Interviewer: The site's most distinctive residue is a loop phenylalanine with a second one right beside it. The target is a bacterial rhodanese domain-containing protein, or possibly one domain of it, and the binder is a nanobody.

Target: MITDATKNIRIVSTPEPEDLIIDVRHPSEVEELPLPLDTSIILQIPFFTLLEKLHELNPSQNYLIYCDKGVMSRLQANILWEKGFHKVGILKSPIN

Starting nanobody: EVQLVESGGGLVQAGGSLRLSCVASGISIENLFLAWYRQPPGNERDWVATIYRDITLYADSVKGRFTVSRDNAKNTLYLQMNSLEPEDTATYYCWDEEREIWGQGTLVTVSS

Predicted starting complex, target first:
């Protein structure tokens, strides 16, 4: 059977304990509106630097990619998937 | 200084096609995070499409009708718009995500 190369990238509103959040927003956006997730580990990796930092990330780790409107997080999650990060997901804007 | 200049807008009948161009100066577009936005009359700017390397994303309202692409030799970003509808009437802007730079916009009017 030929497996379709369709990406299964989960979209969630609530992180699980094993999820690490990658906030890919531009630094100016983070300064204006810090992400209010007190119980999650958040890595601040601006979208324009993420590809260069892939070697610092563990492909077996559960990551959730975050941005405000979902456009950049979808783009970055697709990039990570193509680079072997098959546990990557997208974090929708938290309610608060 | 980096600048983005859009062109190719105009009046077109519903069902028609247009190709917009966004020429960059002062920087190579090859590895930029670039997007098209549009601002309908009296409304806010809405995201249309994004391109980075060989990955493209589209708003649901334009998927299947619009295609974003780039030509690195001409340092130009394109938006091919097919099957145009009156609701596509807007000023179209290109946007550099990293530098947070807008072009001046190009007006597209789709008549019924």
């Amino acid at each position: 059977m030929i497996t379709d190369a369709t990406k299964n990238i989960r979209i969630v509103s609530t992180p699980e304990p094993e999820d690490l959040i990658i906030d890919v927003r531009h630094p100016s956006e983070v300064e204006e509106l810090p992400l209010p997730l007190d119980t999650s580990i958040i890595l601040q990796i601006p979208f324009f630097t993420l590809l260069e930092k892939l070697h610092e990330l563990n492909p077996s780790q559960n990551y959730l990619i975050y941005c405000d409107k979902g456009v950049m997080s979808r783009l970055q999650a697709n990039i990570l998937w193509e680079k072997g990060f098959h546990k990557v997901g997208i974090l929708k804007s938290p309610i608060n | 200084e980096v600048q983005l200049v859009e062109s190719g807008g105009g009046l077109v009948q519903a069902g028609g096609s247009l190709r917009l161009s966004c020429v960059a100066s002062g920087i190579s577009i090859e590895n930029l995070f670039l997007a098209w936005y549009r601002q309908p009359p009296g409304n806010e700017r809405d995201w249309v499409a994004t391109i980075y390397r060989d990955i493209t994303l589209y708003a649901d309202s334009v998927k299947g009708r619009f295609t974003v692409s780039r030509d690195n030799a001409k340092n130009t970003l394109y938006l091919q718009m097919n099957s145009l509808e009156p609701e596509d009437t807007a000023t179209y802007y290109c946007w550099d995500e990293e530098r947070e730079i807008w072009g001046q916009g190009t007006l597209v009017t789709v008549s019924s």

What are the structures and outcomes based on?

Designer: All of them are computed, and no binding measurement is involved. Numbering runs sequentially along each chain, with no antibody scheme.

Interviewer: The first step is Glu100Tyr, in the binder's CDR3. How does it fare?

Designer: Predicted affinity is higher, so it becomes the running best. Glu100 rests against the target's His26 and hydrogen-bonds to Ser28. Tyrosine keeps both contacts and adds a hydrogen bond to the target's Glu29. A neutral donor probably suits that acidic neighbor better than another carboxylate does.

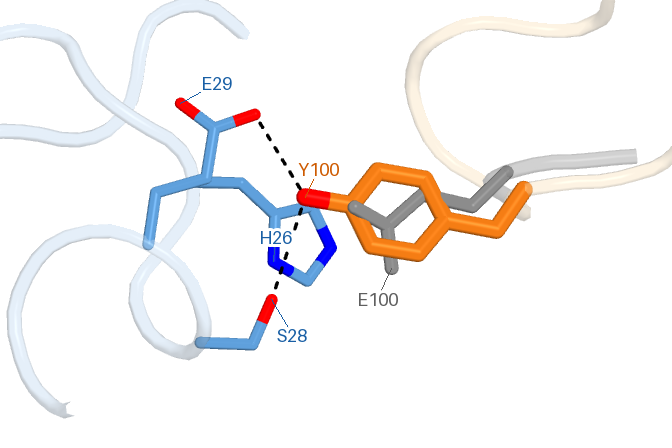
Glu100Tyr beside the target's His26, Ser28 and Glu29, with the old side chain gray, the new one orange and target residues blue. Throughout, dashed lines are the polar contacts of just the one model drawn; the text follows the consensus of the predictions, so the two can differ.

Interviewer: What about Phe33Ile, in CDR1?

Designer: Predicted affinity is much lower. The binder's Phe33 nestles among the target's Phe47, Phe48, Met72 and Leu75, and with isoleucine no reliable pose emerges. A smaller aliphatic side chain presumably cannot span that hydrophobic patch.

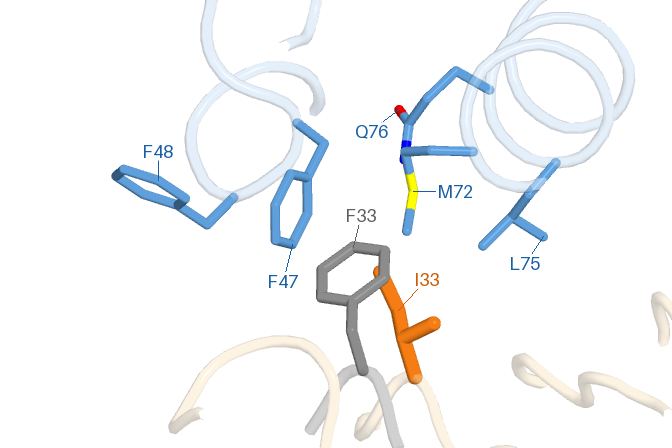
Phe33Ile with the target's Phe47, Phe48, Met72, Leu75 and Gln76.

Interviewer: And Arg53Lys/Glu98Asp?

Designer: The pair comes out far behind in the prediction, with an uncertain pose. Arg53, in CDR2, only grazes the target's Leu51. Glu98, in CDR3, lies against the target's Phe47 and Phe48 and makes a backbone hydrogen bond to His26. Both swaps preserve charge, so reach or shape may matter, but their effects cannot be separated.

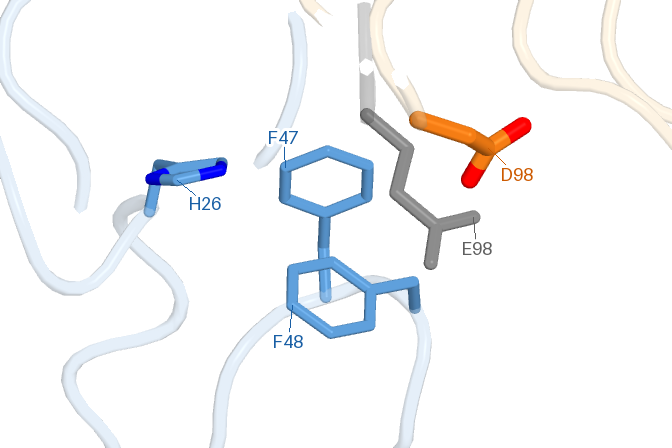
Glu98Asp overlaid on the earlier pose, with the target's His26, Phe47 and Phe48.

Interviewer: What does Phe33Leu do?

Designer: It is predicted to diminish binding sharply, and the binder has no dependable placement. Leucine branches differently from isoleucine yet fares similarly, suggesting that the target's phenylalanine pair favors a broad aromatic ring here.

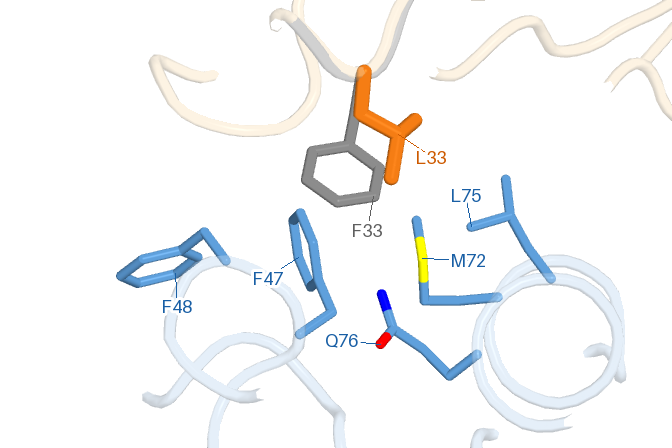
Phe33Leu overlaid on the earlier pose, with the target's Phe47, Phe48, Met72, Leu75 and Gln76.

Interviewer: Next is Leu57Arg/Tyr100Val.

Designer: That is far inferior by the score, and the pose is unresolved. Leu57, in CDR2, sits against the target's Val71, Arg74 and Leu75, so arginine would bring like charges together. Valine at 100 cannot make tyrosine's side-chain hydrogen bonds. Either could be responsible.

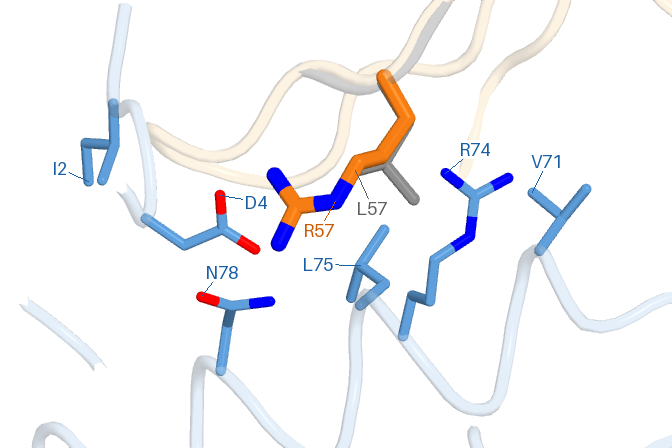
Leu57Arg overlaid on the earlier pose, with the target's Ile2, Asp4, Val71, Arg74, Leu75 and Asn78.

Interviewer: How about Ile55Leu, in CDR2?

Designer: Predicted affinity is about the same, so the running best stays. Both isomers lean on the target's Leu75 and Ile79, although the binder's Tyr52 loses touch with Leu75. This helical surface seems to accept either shape.

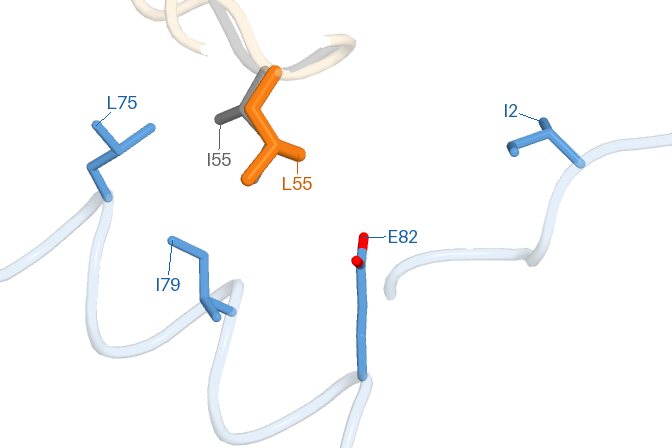
Ile55Leu with the target's Ile2, Leu75, Ile79 and Glu82.

Interviewer: And Asp54Phe, next door?

Designer: It is expected to reduce affinity greatly. Asp54 has no persistent target contact in the running best, and the variant yields no trustworthy pose, so contacts do not explain the loss.

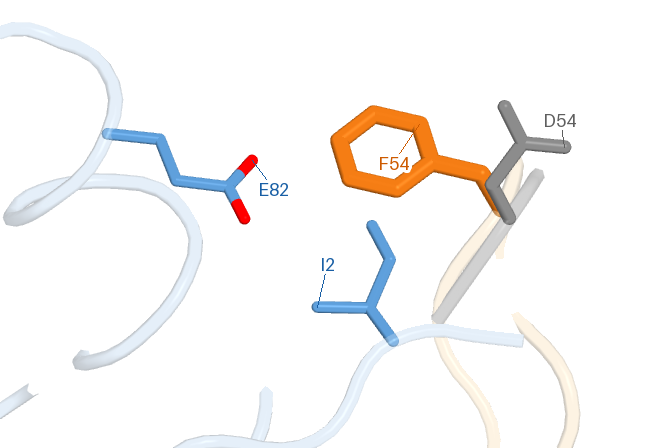
Asp54Phe overlaid on the earlier pose, with the target's Ile2 and Glu82.

Interviewer: What happens with Asp54Ile/Glu98Val?

Designer: Predicted affinity is lower, and the placement is doubtful. Two acidic residues become branched hydrophobic ones. Valine may lack the reach that lays Glu98 along the target's phenylalanines, but this step isolates neither swap.

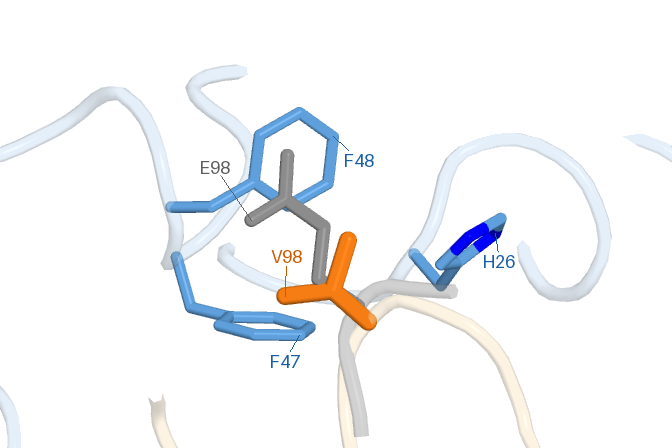
Glu98Val with the target's His26, Phe47 and Phe48.

Interviewer: And Asp54Ala by itself?

Designer: It comes out behind in the prediction, again without a settled pose. Since even a small replacement loses ground, bulk cannot be the whole story. Aspartate often stabilizes turns and may help shape CDR2, though that is an inference.

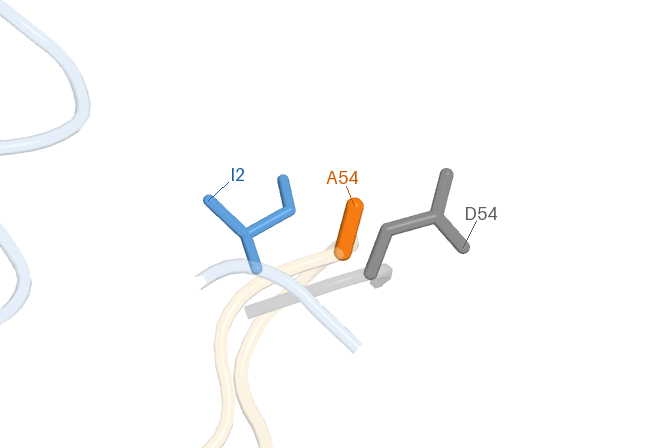
Asp54Ala overlaid on the earlier pose, with the target's Ile2.

Interviewer: Where does Thr50Ile, also in CDR2, lead?

Designer: It is expected to enhance affinity, and it joins Tyr100 in the running best. Threonine merely brushes the target's Val71 and Leu75, while isoleucine packs against both. Trading a hydroxyl for more hydrocarbon plausibly fills a nonpolar gap. The binder's Ile55 also gains contact with the target's Glu82.

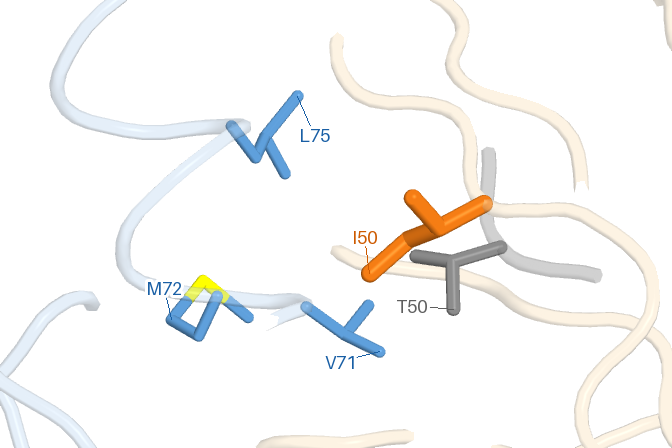
Thr50Ile with the target's Val71, Met72 and Leu75.

Interviewer: What does Ile55Leu do on this background?

Designer: The prediction is essentially level, and the swap is not kept. Ile55 now touches the target's Leu75, Asn78, Ile79 and Glu82. Leucine retains only Leu75 and Ile79, while the binder's Tyr100 picks up packing against the target's Glu29.

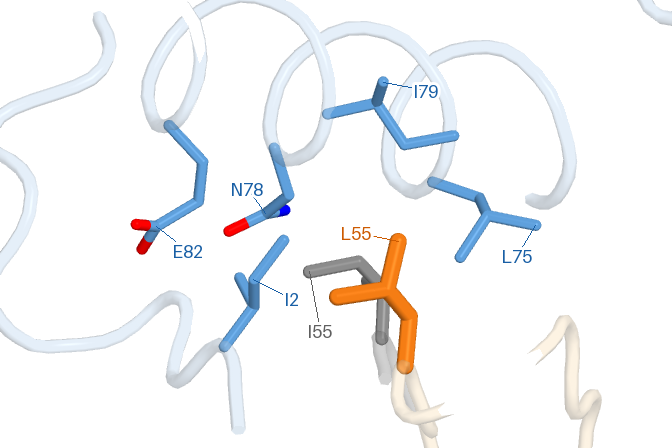
Ile55Leu with the target's Ile2, Leu75, Asn78, Ile79 and Glu82.

Interviewer: And Phe33Ile, with Ile50 present?

Designer: It is far inferior by the score, with no credible pose. The added packing at 50 apparently cannot replace the ring's contacts with the target's Phe47, Phe48, Met72 and Leu75.

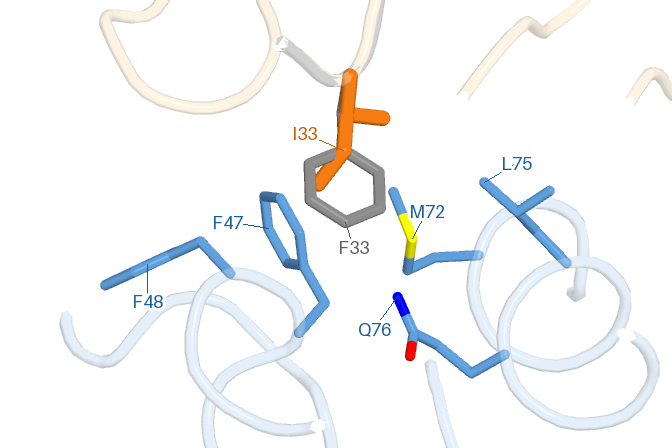
Phe33Ile overlaid on the earlier pose, with the target's Phe47, Phe48, Met72, Leu75 and Gln76.

Interviewer: How does Arg53Glu fare?

Designer: Predicted affinity is much lower, and the pose becomes uncertain. Arginine's glancing contact with the target's Leu51 does not account for that. The earlier lysine variant also lost, albeit with a second swap, so I cannot pin this on charge alone.

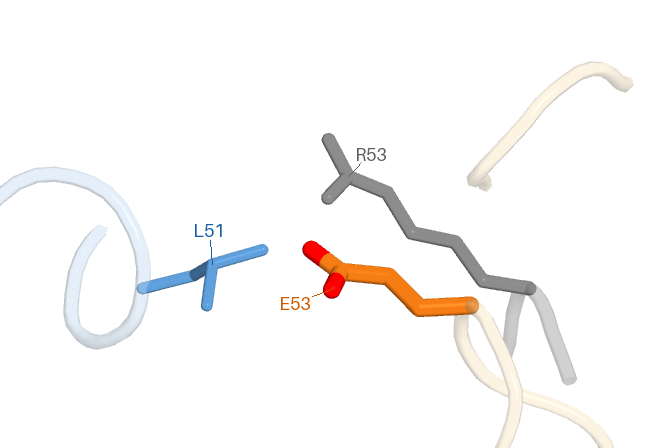
Arg53Glu overlaid on the earlier pose, with the target's Leu51.

Interviewer: What about Ile55Leu/Thr56Ala?

Designer: The pair is predicted to boost binding greatly and becomes the running best. Leu55 keeps the target's Leu75 and Asn78, leaves Ile79 and Glu82, and reaches Ile2. The binder's Asp54 now packs against Ile2 and forms a backbone-to-backbone hydrogen bond with it. Leu57 gains the target's Asp4, while framework Trp47 loses the target's Arg74.

Neither threonine nor alanine at 56 makes steady contact, so alanine may act by letting CDR2 settle against the target's N-terminus. Leucine alone changes little, but alanine never appears without it, so the gain may need both.

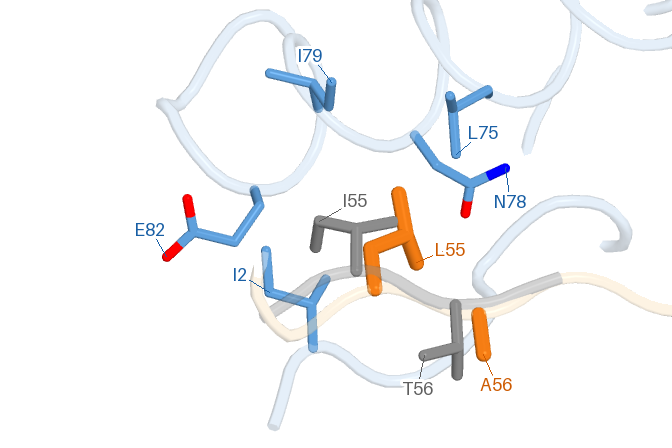
Ile55Leu/Thr56Ala with the target's Ile2, Leu75, Asn78, Ile79 and Glu82.

Interviewer: And Tyr58Thr/Tyr100Gly?

Designer: That comes out far behind in the prediction. Tyr58, in CDR2, has a backbone hydrogen bond to the target's Arg74, and Tyr100 engages His26, Ser28 and Glu29. Neither replacement keeps a stable contact, and the binder shifts. Its Glu98 loses the hydrogen bond to His26, and its framework Lys63 loses a salt bridge to the target's Asp4, along with an unfavorable proximity to Arg74. Both ends of the interface seem to loosen, but I cannot apportion blame.

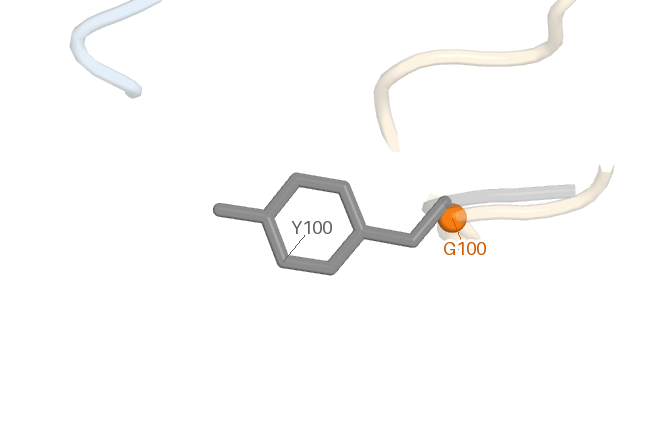
Tyr100Gly with the old binder overlaid on the new pose and no target residue near enough to draw.

Interviewer: What does Leu55Val do?

Designer: It is expected to reduce affinity, so leucine stays. Valine touches the target's Leu75 and Ile79 but gives up Ile2 and Asn78. The binder's Asp54 loses its packing and hydrogen bond with Ile2, and Tyr58 loses its bond to Arg74. Valine is probably too short to bridge the helix and the N-terminus.

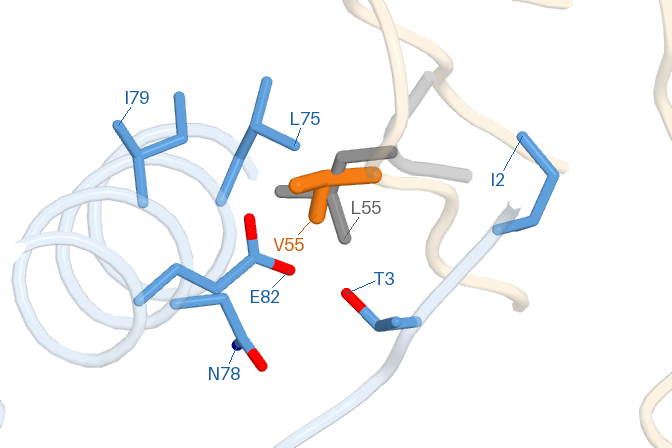
Leu55Val with the target's Ile2, Thr3, Leu75, Asn78, Ile79 and Glu82.

Interviewer: Which design is best overall?

Designer: The one carrying Thr50Ile/Ile55Leu/Thr56Ala/Glu100Tyr. Its predicted affinity is far higher than the start's, and its interface is modelled confidently.

Final nanobody: EVQLVESGGGLVQAGGSLRLSCVASGISIENLFLAWYRQPPGNERDWVAIIYRDLALYADSVKGRFTVSRDNAKNTLYLQMNSLEPEDTATYYCWDEERYIWGQGTLVTVSS

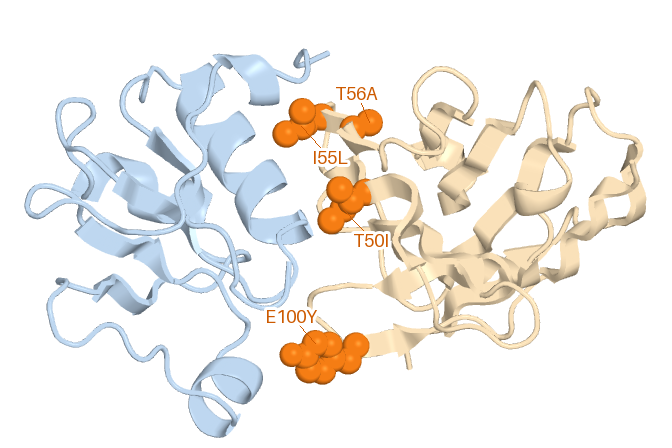
The final complex, with the target pale blue, the binder pale orange and side chains differing from the start as orange spheres.

Interviewer: So what does this target want from a binder?

Designer: The predictions favor a hydrophobic center, with the binder's aromatic Phe33 against the target's Phe47, Phe48, Met72 and Leu75, and Ile50 covering Val71 and Leu75. At one edge, they favor the binder's Tyr100 hydrogen-bonding to the target's Ser28 and Glu29, with Glu98 retained beside the phenylalanines. At the other, they favor Leu55 paired with a small Ala56, where Asp54 and Leu57 meet the target's N-terminus.

They argue against aliphatic replacements at binder position 33, valine at 55, nonpolar residues at 54 and glutamate at 53. Changes at 57, 58 and 98, and small residues at 100, also look risky, though that evidence comes only from paired swaps.